Side-chain replacements in a nanobody against a PqqD family chaperone

The binder covers a surface formed mainly by the strands of its target, together with adjoining loop and helix residues. That target is a PqqD family chaperone of lasso peptide biosynthesis from Actinomycetes, and the binder is a nanobody of 118 residues. All structures and outcomes here are computed predictions, and none is confirmed by experiment.

Target sequence: MTRLRSDIACCPTDEGMVLLDERNGRYWQLNATGATVLQALLDGAGPQQIADRLAATRPVPRDRAAADVTALLDRLTRCGLVVDAP

Starting binder sequence: QWQLVESGGGLVQAGGSLRLSCTASGFTVSTNVMGWYRQTAGNEREWVAFILSNGQTRYADSVKGRFTISRDNAKNTVYLQMNSLKPEDTAVYYCAAGEKGTQGPNHWGQGTPVTVSS

Predicted starting complex, target first:
Amino acid sequence: MTRLRSDIACCPTDEGMVLLDERNGRYWQLNATGATVLQALLDGAGPQQIADRLAATRPVPRDRAAADVTALLDRLTRCGLVVDAP
Amino acid sequence: QWQLVESGGGLVQAGGSLRLSCTASGFTVSTNVMGWYRQTAGNEREWVAFILSNGQTRYADSVKGRFTISRDNAKNTVYLQMNSLKPEDTAVYYCAAGEKGTQGPNHWGQGTPVTVSS
């Protein structure tokens, strides 16, 4: 199950969302799609379920959507913003 | 091409005030996270303040209540009002911005030095 590191602030914006890492003075600016994907991951959806939803509602192939979801999760994990708990 | 130009640094006595400015070109400050950072010799840059596209502001604990970040969208400019300055605030101050879809900040100004004398 995907969780944000407890000290990361999520700030909704008109165009998406900002994840703030005030401890390190860094941040991620997510567009609407990225914000949707992150919220679904935090709600417990798997990457494949999210890819299915994206492919059903956007003009993007399922394989591309799945790769994009996995890439976003990997990048957020490597930057220390999210953790994957058993 | 994104450019950030800081100004307003200088020498000030403890307890005094300074206002820093950061004028941006090549992008719009009101649609981005804008930040101020500072750096003392031998140390990494330290985050000071953020202003988000929706106008929300955030501050490091060391400056809360003394510093205010703001912006003037018509001038594409971000400000840092620094009040009740302490010698510990002596640093080079940097304005910074980040491209959407990447980890920010990844664009920096040249810095403006601030010296607070006791």

Numbering is sequential along each chain and follows no antibody scheme. At the start, the binder's third complementarity-determining region (CDR3) runs alongside target residues Arg26 to Gln29. Val33 of CDR1 rests on target Val18, Tyr27 and Gln29. In CDR2, Phe50, Leu52 and Arg58 gather around target Leu20, and Arg58 forms a salt bridge with target Glu22. Framework residues Tyr37 and Trp47 cover target Gly25. Each trial makes one replacement in the best design so far, called the reference, and only a replacement that improves on it is carried forward.

1. In this model, changing Gly101 to Asp appears to leave the binder no better or worse at binding the target. This CDR3 residue hydrogen-bonds to target Gln29, backbone to backbone, with or without the side chain. The carboxylate finds no partner, and binder Gln103 loses its hydrogen bond to target Arg26 at no evident cost.

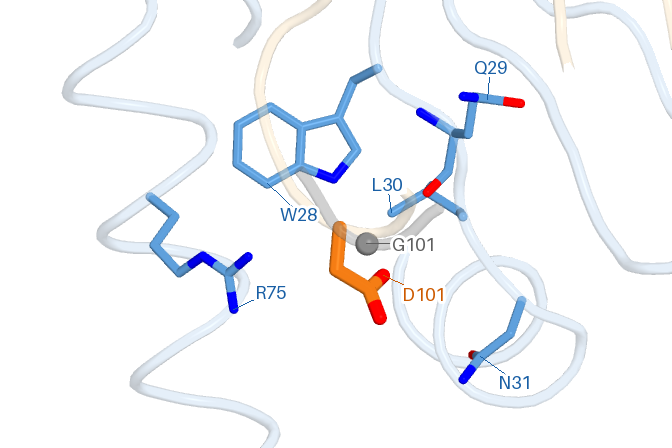
Gly101 to Asp, with the old residue in gray, the new side chain in orange and target Trp28, Gln29, Leu30, Asn31 and Arg75 in blue. Here and below, any dashes link polar atoms that lie close in one sampled model; some don't hold up in repeat predictions, and the text doesn't count them.

2. The Gly98 to Asn variant looks like a step backward in predicted binding. Glycine at this CDR3 position makes backbone hydrogen bonds to target Tyr27 and Gln29. Asparagine lies against Tyr27 and bonds to both through its side chain, but the backbone bond to Gln29 disappears, as does the bond from binder Gln103 to target Arg26. A side chain here may disturb the close approach of the loop.

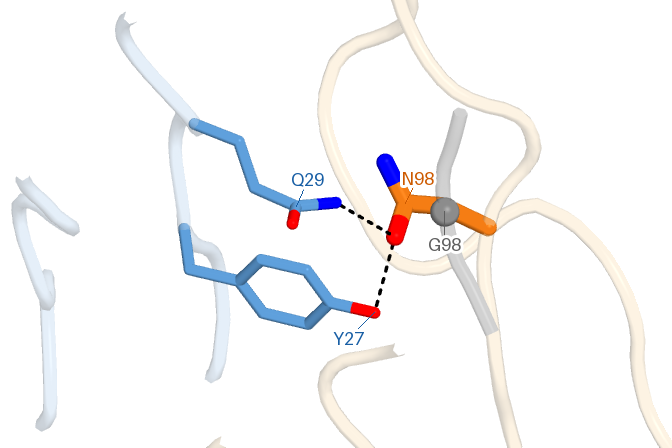
Gly98 to Asn, beside target Tyr27 and Gln29.

3. With Thr31 changed to Ile in CDR1, predicted binding is level with the reference. Threonine only grazes target Glu15 and Gln29, and isoleucine only grazes Gln29. The position seems too peripheral for the added hydrophobic surface to be buried.

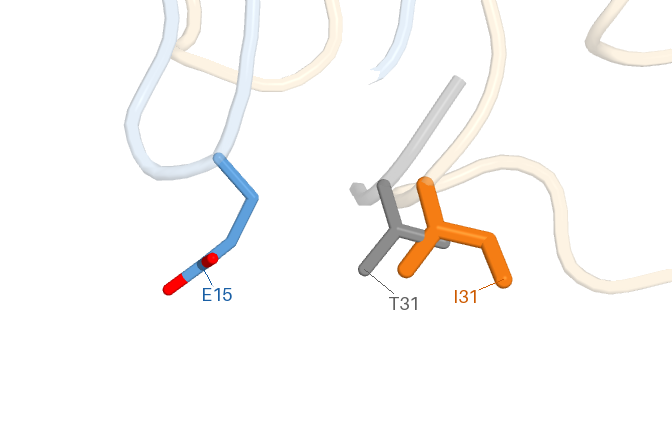
Thr31 to Ile, shown with target Glu15.

4. The modelled complex suggests that replacing Gly101 with Ala leaves binding essentially unchanged. The main-chain hydrogen bond to target Gln29 persists, and the new methyl group is accommodated without making a contact of its own.

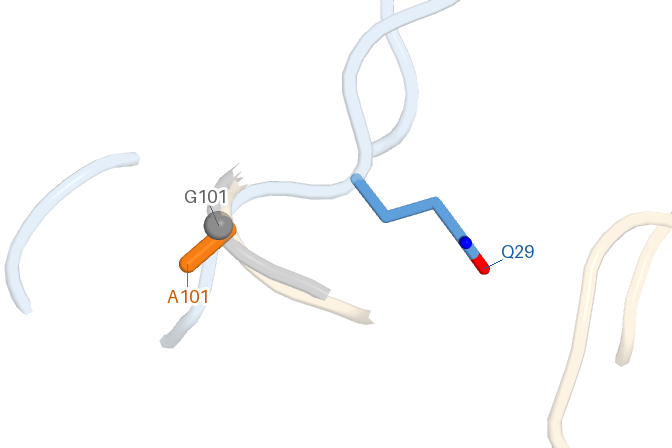
Gly101 to Ala, beside target Gln29.

5. Compared with the reference, the Gly104 to Asp variant ranks lower for predicted binding. This CDR3 residue keeps its backbone pairing with target Tyr27, adds a side-chain bond to the same backbone, and forms a salt bridge with target Arg26. Binder Glu99 and Thr102 also gain backbone bonds to target Gln29. However, binder Val33 loses its hold on target Val18 and Gln29, so the local gains may come at the expense of the fit of CDR1.

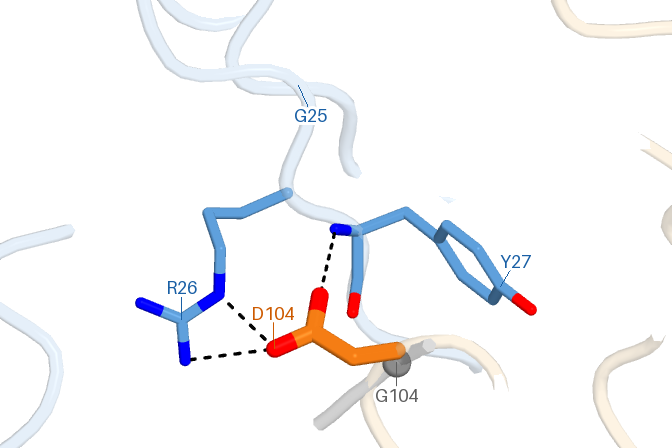
Gly104 to Asp, with target Gly25, Arg26 and Tyr27.

6. After Pro105 is changed to Ala, the binder is predicted to hold the target far more loosely than the reference does. The proline ring in CDR3 sits against target Tyr27, which alanine scarcely reaches. Binder Val33 loses its backbone bond to target Gln29, Lys100 its packing against that residue, and Gln103 its bond to target Arg26. Proline probably supplies both a nonpolar contact and rigidity that positions the loop.

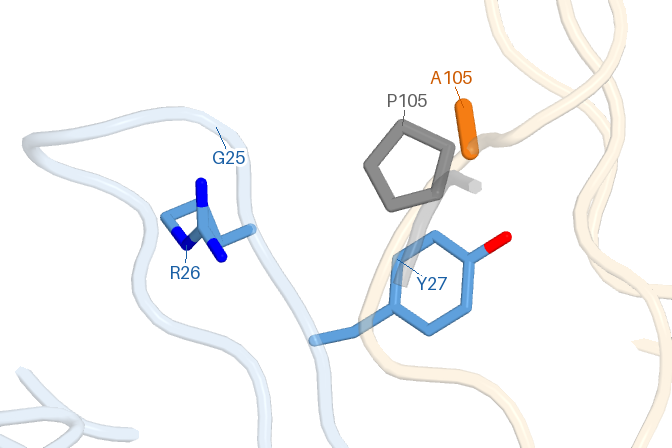
Pro105 to Ala, with target Gly25, Arg26 and Tyr27.

7. In the model, changing Gln103 to Trp appears to make binding neither stronger nor weaker. Glutamine at this CDR3 site lies against target Arg26, Trp28 and Cys79, and the indole extends that contact to Tyr27 and Leu81. The side-chain hydrogen bond to Arg26 gives way to backbone bonds from binder residues 103 and 104. The broader contact brings no clear benefit, perhaps because it only offsets the lost polar interaction.

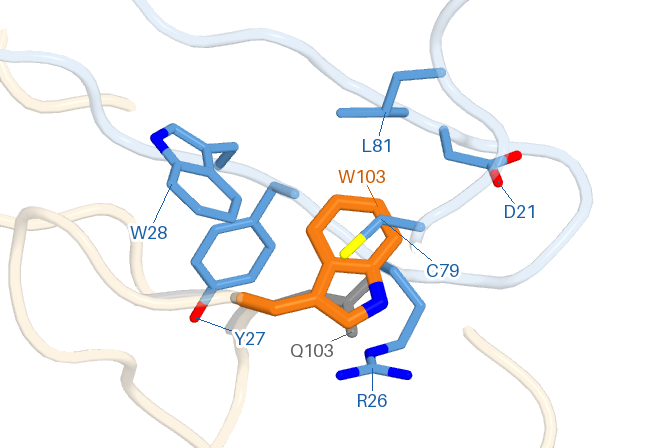
Gln103 to Trp, among target Asp21, Arg26, Tyr27, Trp28, Cys79 and Leu81.

8. The Glu99 to Asp variant looks equivalent to the reference in predicted binding. Either acid at this CDR3 position makes only glancing contact with target Gln29, so shortening the side chain alters little at the interface.

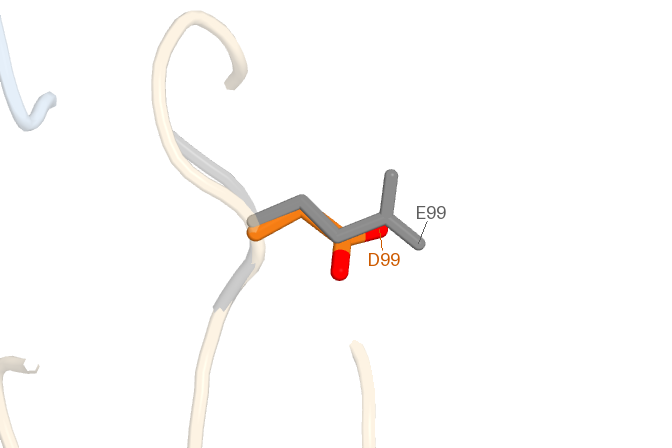
Glu99 to Asp, with no target residue near enough to be drawn.

9. With Lys100 changed to Tyr in CDR3, predicted binding rises above that of the reference. Lysine forms a salt bridge with target Glu15 and leans on Gln29. Tyrosine gives up the charge pair but lies across target Glu15, Gln29 and Leu30, while binder Thr31 settles against Glu15. The ring's broad face plausibly contributes more than a salt bridge competing with water. Tyr100 is carried forward in the new reference.

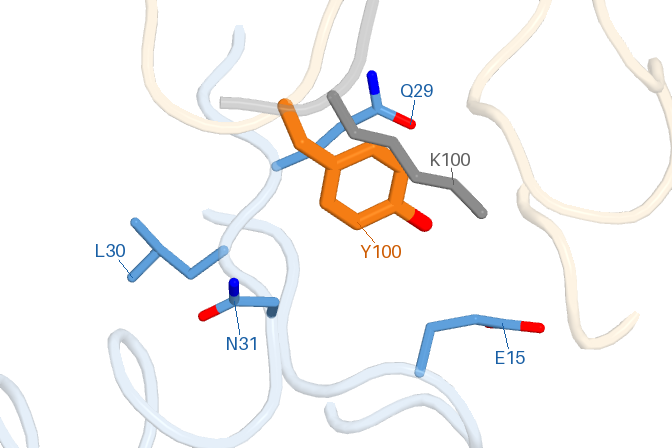
Lys100 to Tyr, with target Glu15, Gln29, Leu30 and Asn31.

10. The modelled complex suggests that changing Asn54 to Tyr loosens binding. Asparagine in CDR2 hydrogen-bonds to the backbone of target Pro12. Tyrosine instead spreads over Pro12, Thr13 and Asp14 and bonds to Asp14. The short amide's bond to the main chain is apparently worth more than this wider contact.

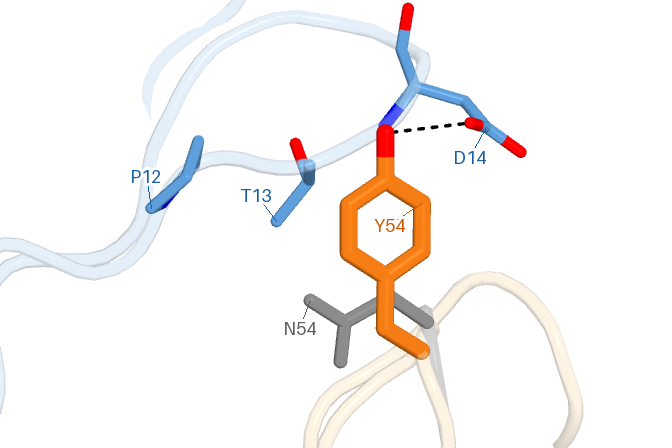
Asn54 to Tyr, beside target Pro12, Thr13 and Asp14.

11. Set against the reference, the Gly104 to Pro variant ranks far lower for predicted binding. Proline touches target Tyr27, but the backbone hydrogen bond to that residue is lost, consistent with proline having no amide hydrogen. Binder Gly101 also loses its backbone pairing with target Gln29, and binder Gln103 comes away from target Arg26 and Cys79. The constrained ring probably disrupts the alignment of CDR3 along the strand.

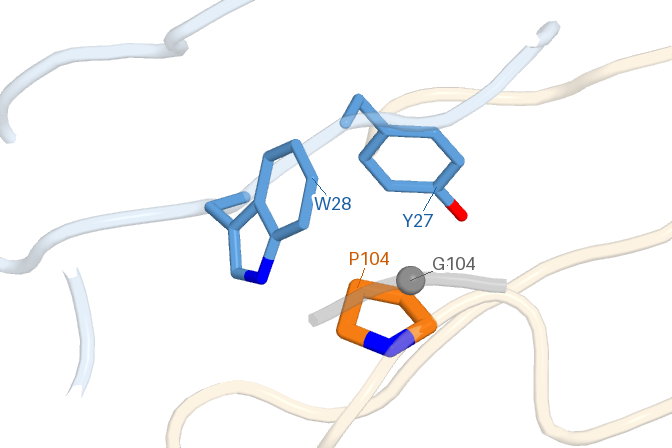
Gly104 to Pro, with target Tyr27 and Trp28.

12. After Tyr100 is changed to Trp, the binder is expected to hold the target more loosely than the reference does. Tryptophan retains the contacts with target Glu15, Gln29 and Leu30 and reaches Asn31, but binder Thr31 no longer rests on Glu15. The larger ring may fit less well beside CDR1.

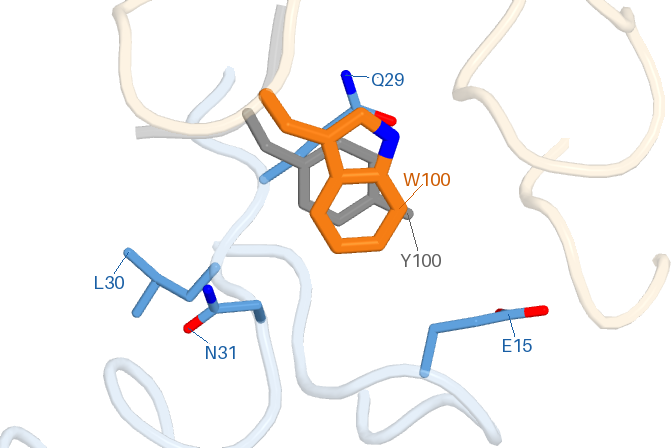
Tyr100 to Trp, with target Glu15, Gln29, Leu30 and Asn31.

13. In this model, replacing Gly104 with Leu appears to leave binding about where it stands. Leucine preserves the backbone pairing with target Tyr27 and adds side-chain contact with Tyr27 and Gln29. In exchange, binder Phe50 parts from target Gly25, and binder Gly98 loses its backbone bond to Tyr27. The position can thus accept some bulk, with gains and losses that seem to cancel.

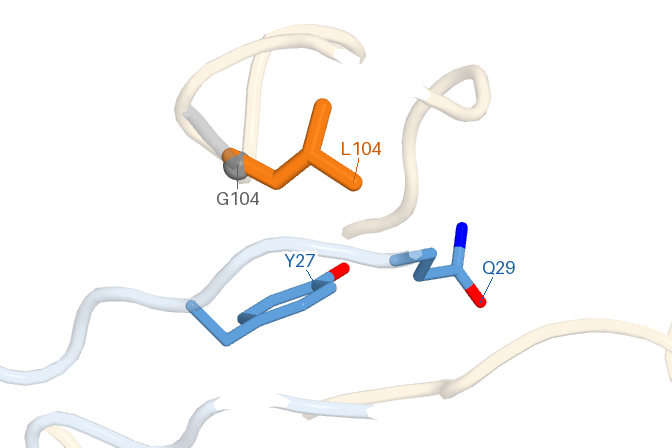
Gly104 to Leu, beside target Tyr27 and Gln29.

14. The Phe50 to Leu variant looks like a setback for predicted binding. Phenylalanine in CDR2 spans target Leu20, Gly25 and Tyr27, whereas leucine misses Gly25. Binder Tyr37 also loses its packing against Gly25, and binder Leu52 its packing against Leu20, although framework Trp47 gains contact with target Asn24. The flat ring probably fills this patch and supports its neighbours better than a smaller, branched side chain.

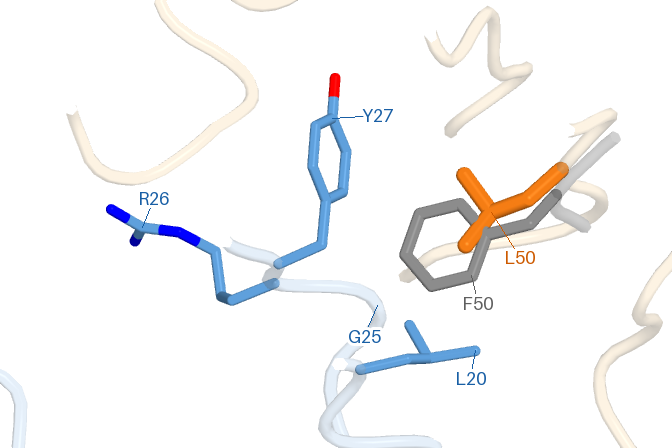
Phe50 to Leu, with target Leu20, Gly25, Arg26 and Tyr27.

15. With Gln103 changed to Tyr, computed binding goes up relative to the reference. Tyrosine keeps the contacts with target Arg26, Trp28 and Cys79, reaches Leu81 and hydrogen-bonds to Asp21. Target Arg26 also gains backbone bonds from binder residues 103 and 104, and contact with binder Phe50 and Pro105. Since tryptophan covers similar ground without benefit, the hydroxyl's bond to Asp21 is a plausible distinction, although that trial uses an earlier reference. Tyr103 joins Tyr100 in the reference.

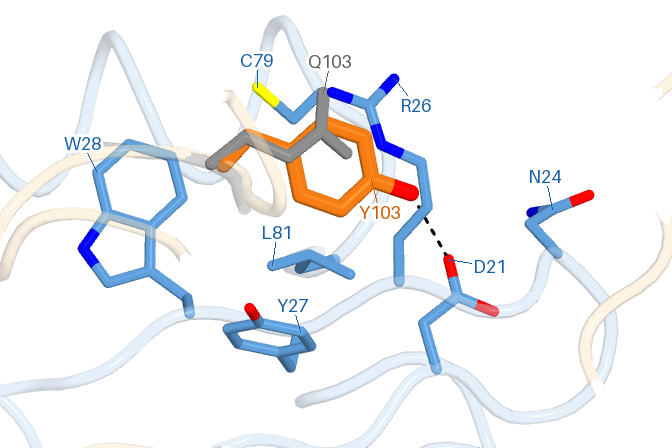
Gln103 to Tyr, among target Asp21, Arg26, Trp28, Cys79 and Leu81.

16. The modelled complex suggests that Gly101 to Asp, now made alongside Tyr100 and Tyr103, tightens binding. Glycine and aspartate make the same backbone hydrogen bonds to target Gln29 and Arg75, so the contacts do not explain the gain. Longer-range attraction between the carboxylate and Arg75 is one possibility. The same replacement is neutral in the first trial, which suggests that its value depends on the surrounding loop. Asp101 is retained in the reference.

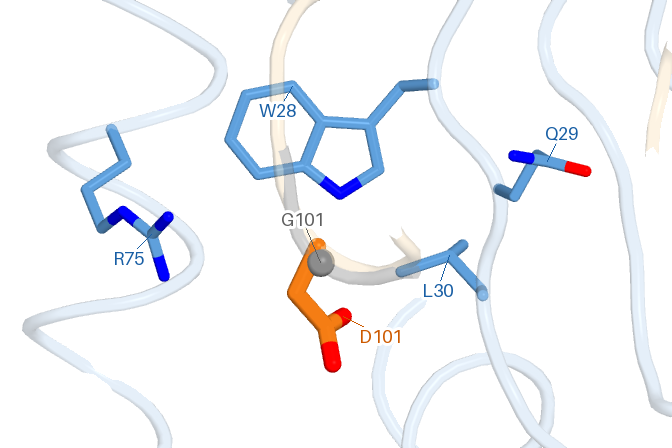
Gly101 to Asp, with target Trp28, Gln29, Leu30 and Arg75.

17. Compared with the reference, the Tyr103 to Glu variant ranks lower for predicted binding. Glutamate still touches target Arg26, Trp28 and Cys79 and forms a salt bridge with Arg26. It forfeits the hydrogen bond to Asp21, the backbone bond to Arg26 and the contact with Leu81, and binder Phe50 separates from Arg26. The charge pair seems a poor substitute for the phenol, particularly near the acidic Asp21.

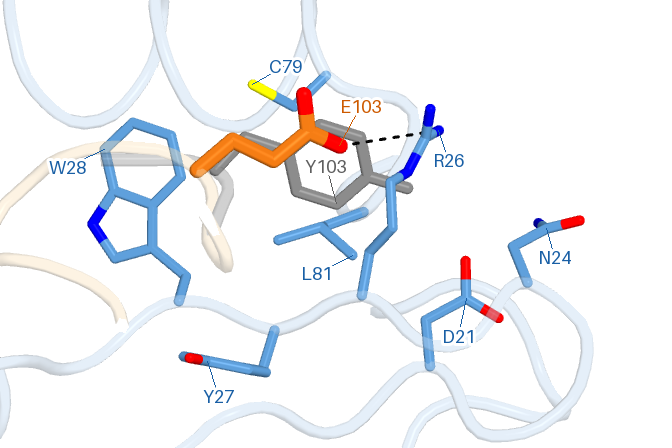
Tyr103 to Glu, among target Asp21, Arg26, Trp28, Cys79 and Leu81.

The best design overall is that of trial 16, which combines Lys100 to Tyr, Gly101 to Asp and Gln103 to Tyr, all in CDR3. Its predicted binding is far better than that of the starting design, and its interface is modelled with confidence.

Final binder sequence: QWQLVESGGGLVQAGGSLRLSCTASGFTVSTNVMGWYRQTAGNEREWVAFILSNGQTRYADSVKGRFTISRDNAKNTVYLQMNSLKPEDTAVYYCAAGEYDTYGPNHWGQGTPVTVSS

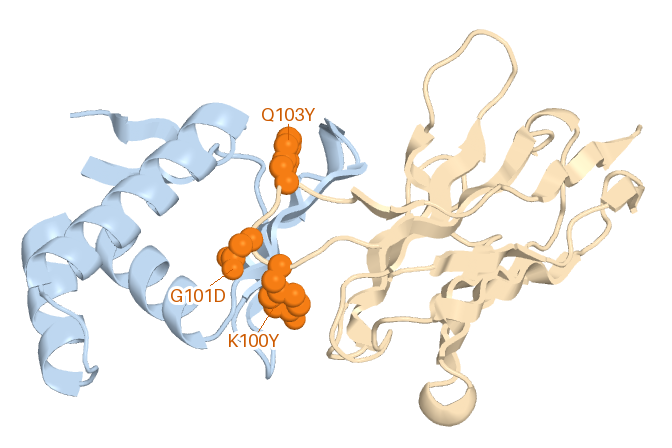
The whole final complex, with the target in pale blue, the binder in pale orange and the side chains that differ from the start as orange spheres.

The predictions favor a binder whose CDR3 pairs with the target's backbone at Tyr27 and Gln29 and places a tyrosine near each end of that stretch. Binder Tyr100 covers target Glu15 and Gln29 to Asn31, and is preferred to lysine or tryptophan. Binder Tyr103 combines packing against target Arg26, Trp28, Cys79 and Leu81 with a hydrogen bond to Asp21. With both tyrosines present, aspartate is favored at binder position 101. The loop also appears to rely on glycine at 98, proline at 105 and a residue at 104 that preserves the backbone pairing, where glycine suffices and leucine is tolerated. In CDR2, the predictions favor the aromatic ring of Phe50 and the small amide of Asn54, while the replacements tried at the peripheral positions 31 and 99 make little difference.

The changes most strongly disfavored are proline at binder position 104 and alanine in place of Pro105. Acids at 103 or 104 are also predicted to weaken binding, even though each forms a salt bridge with target Arg26. On this surface, the predictions favor added contact chiefly where it leaves the existing backbone hydrogen bonds and neighbouring packing intact.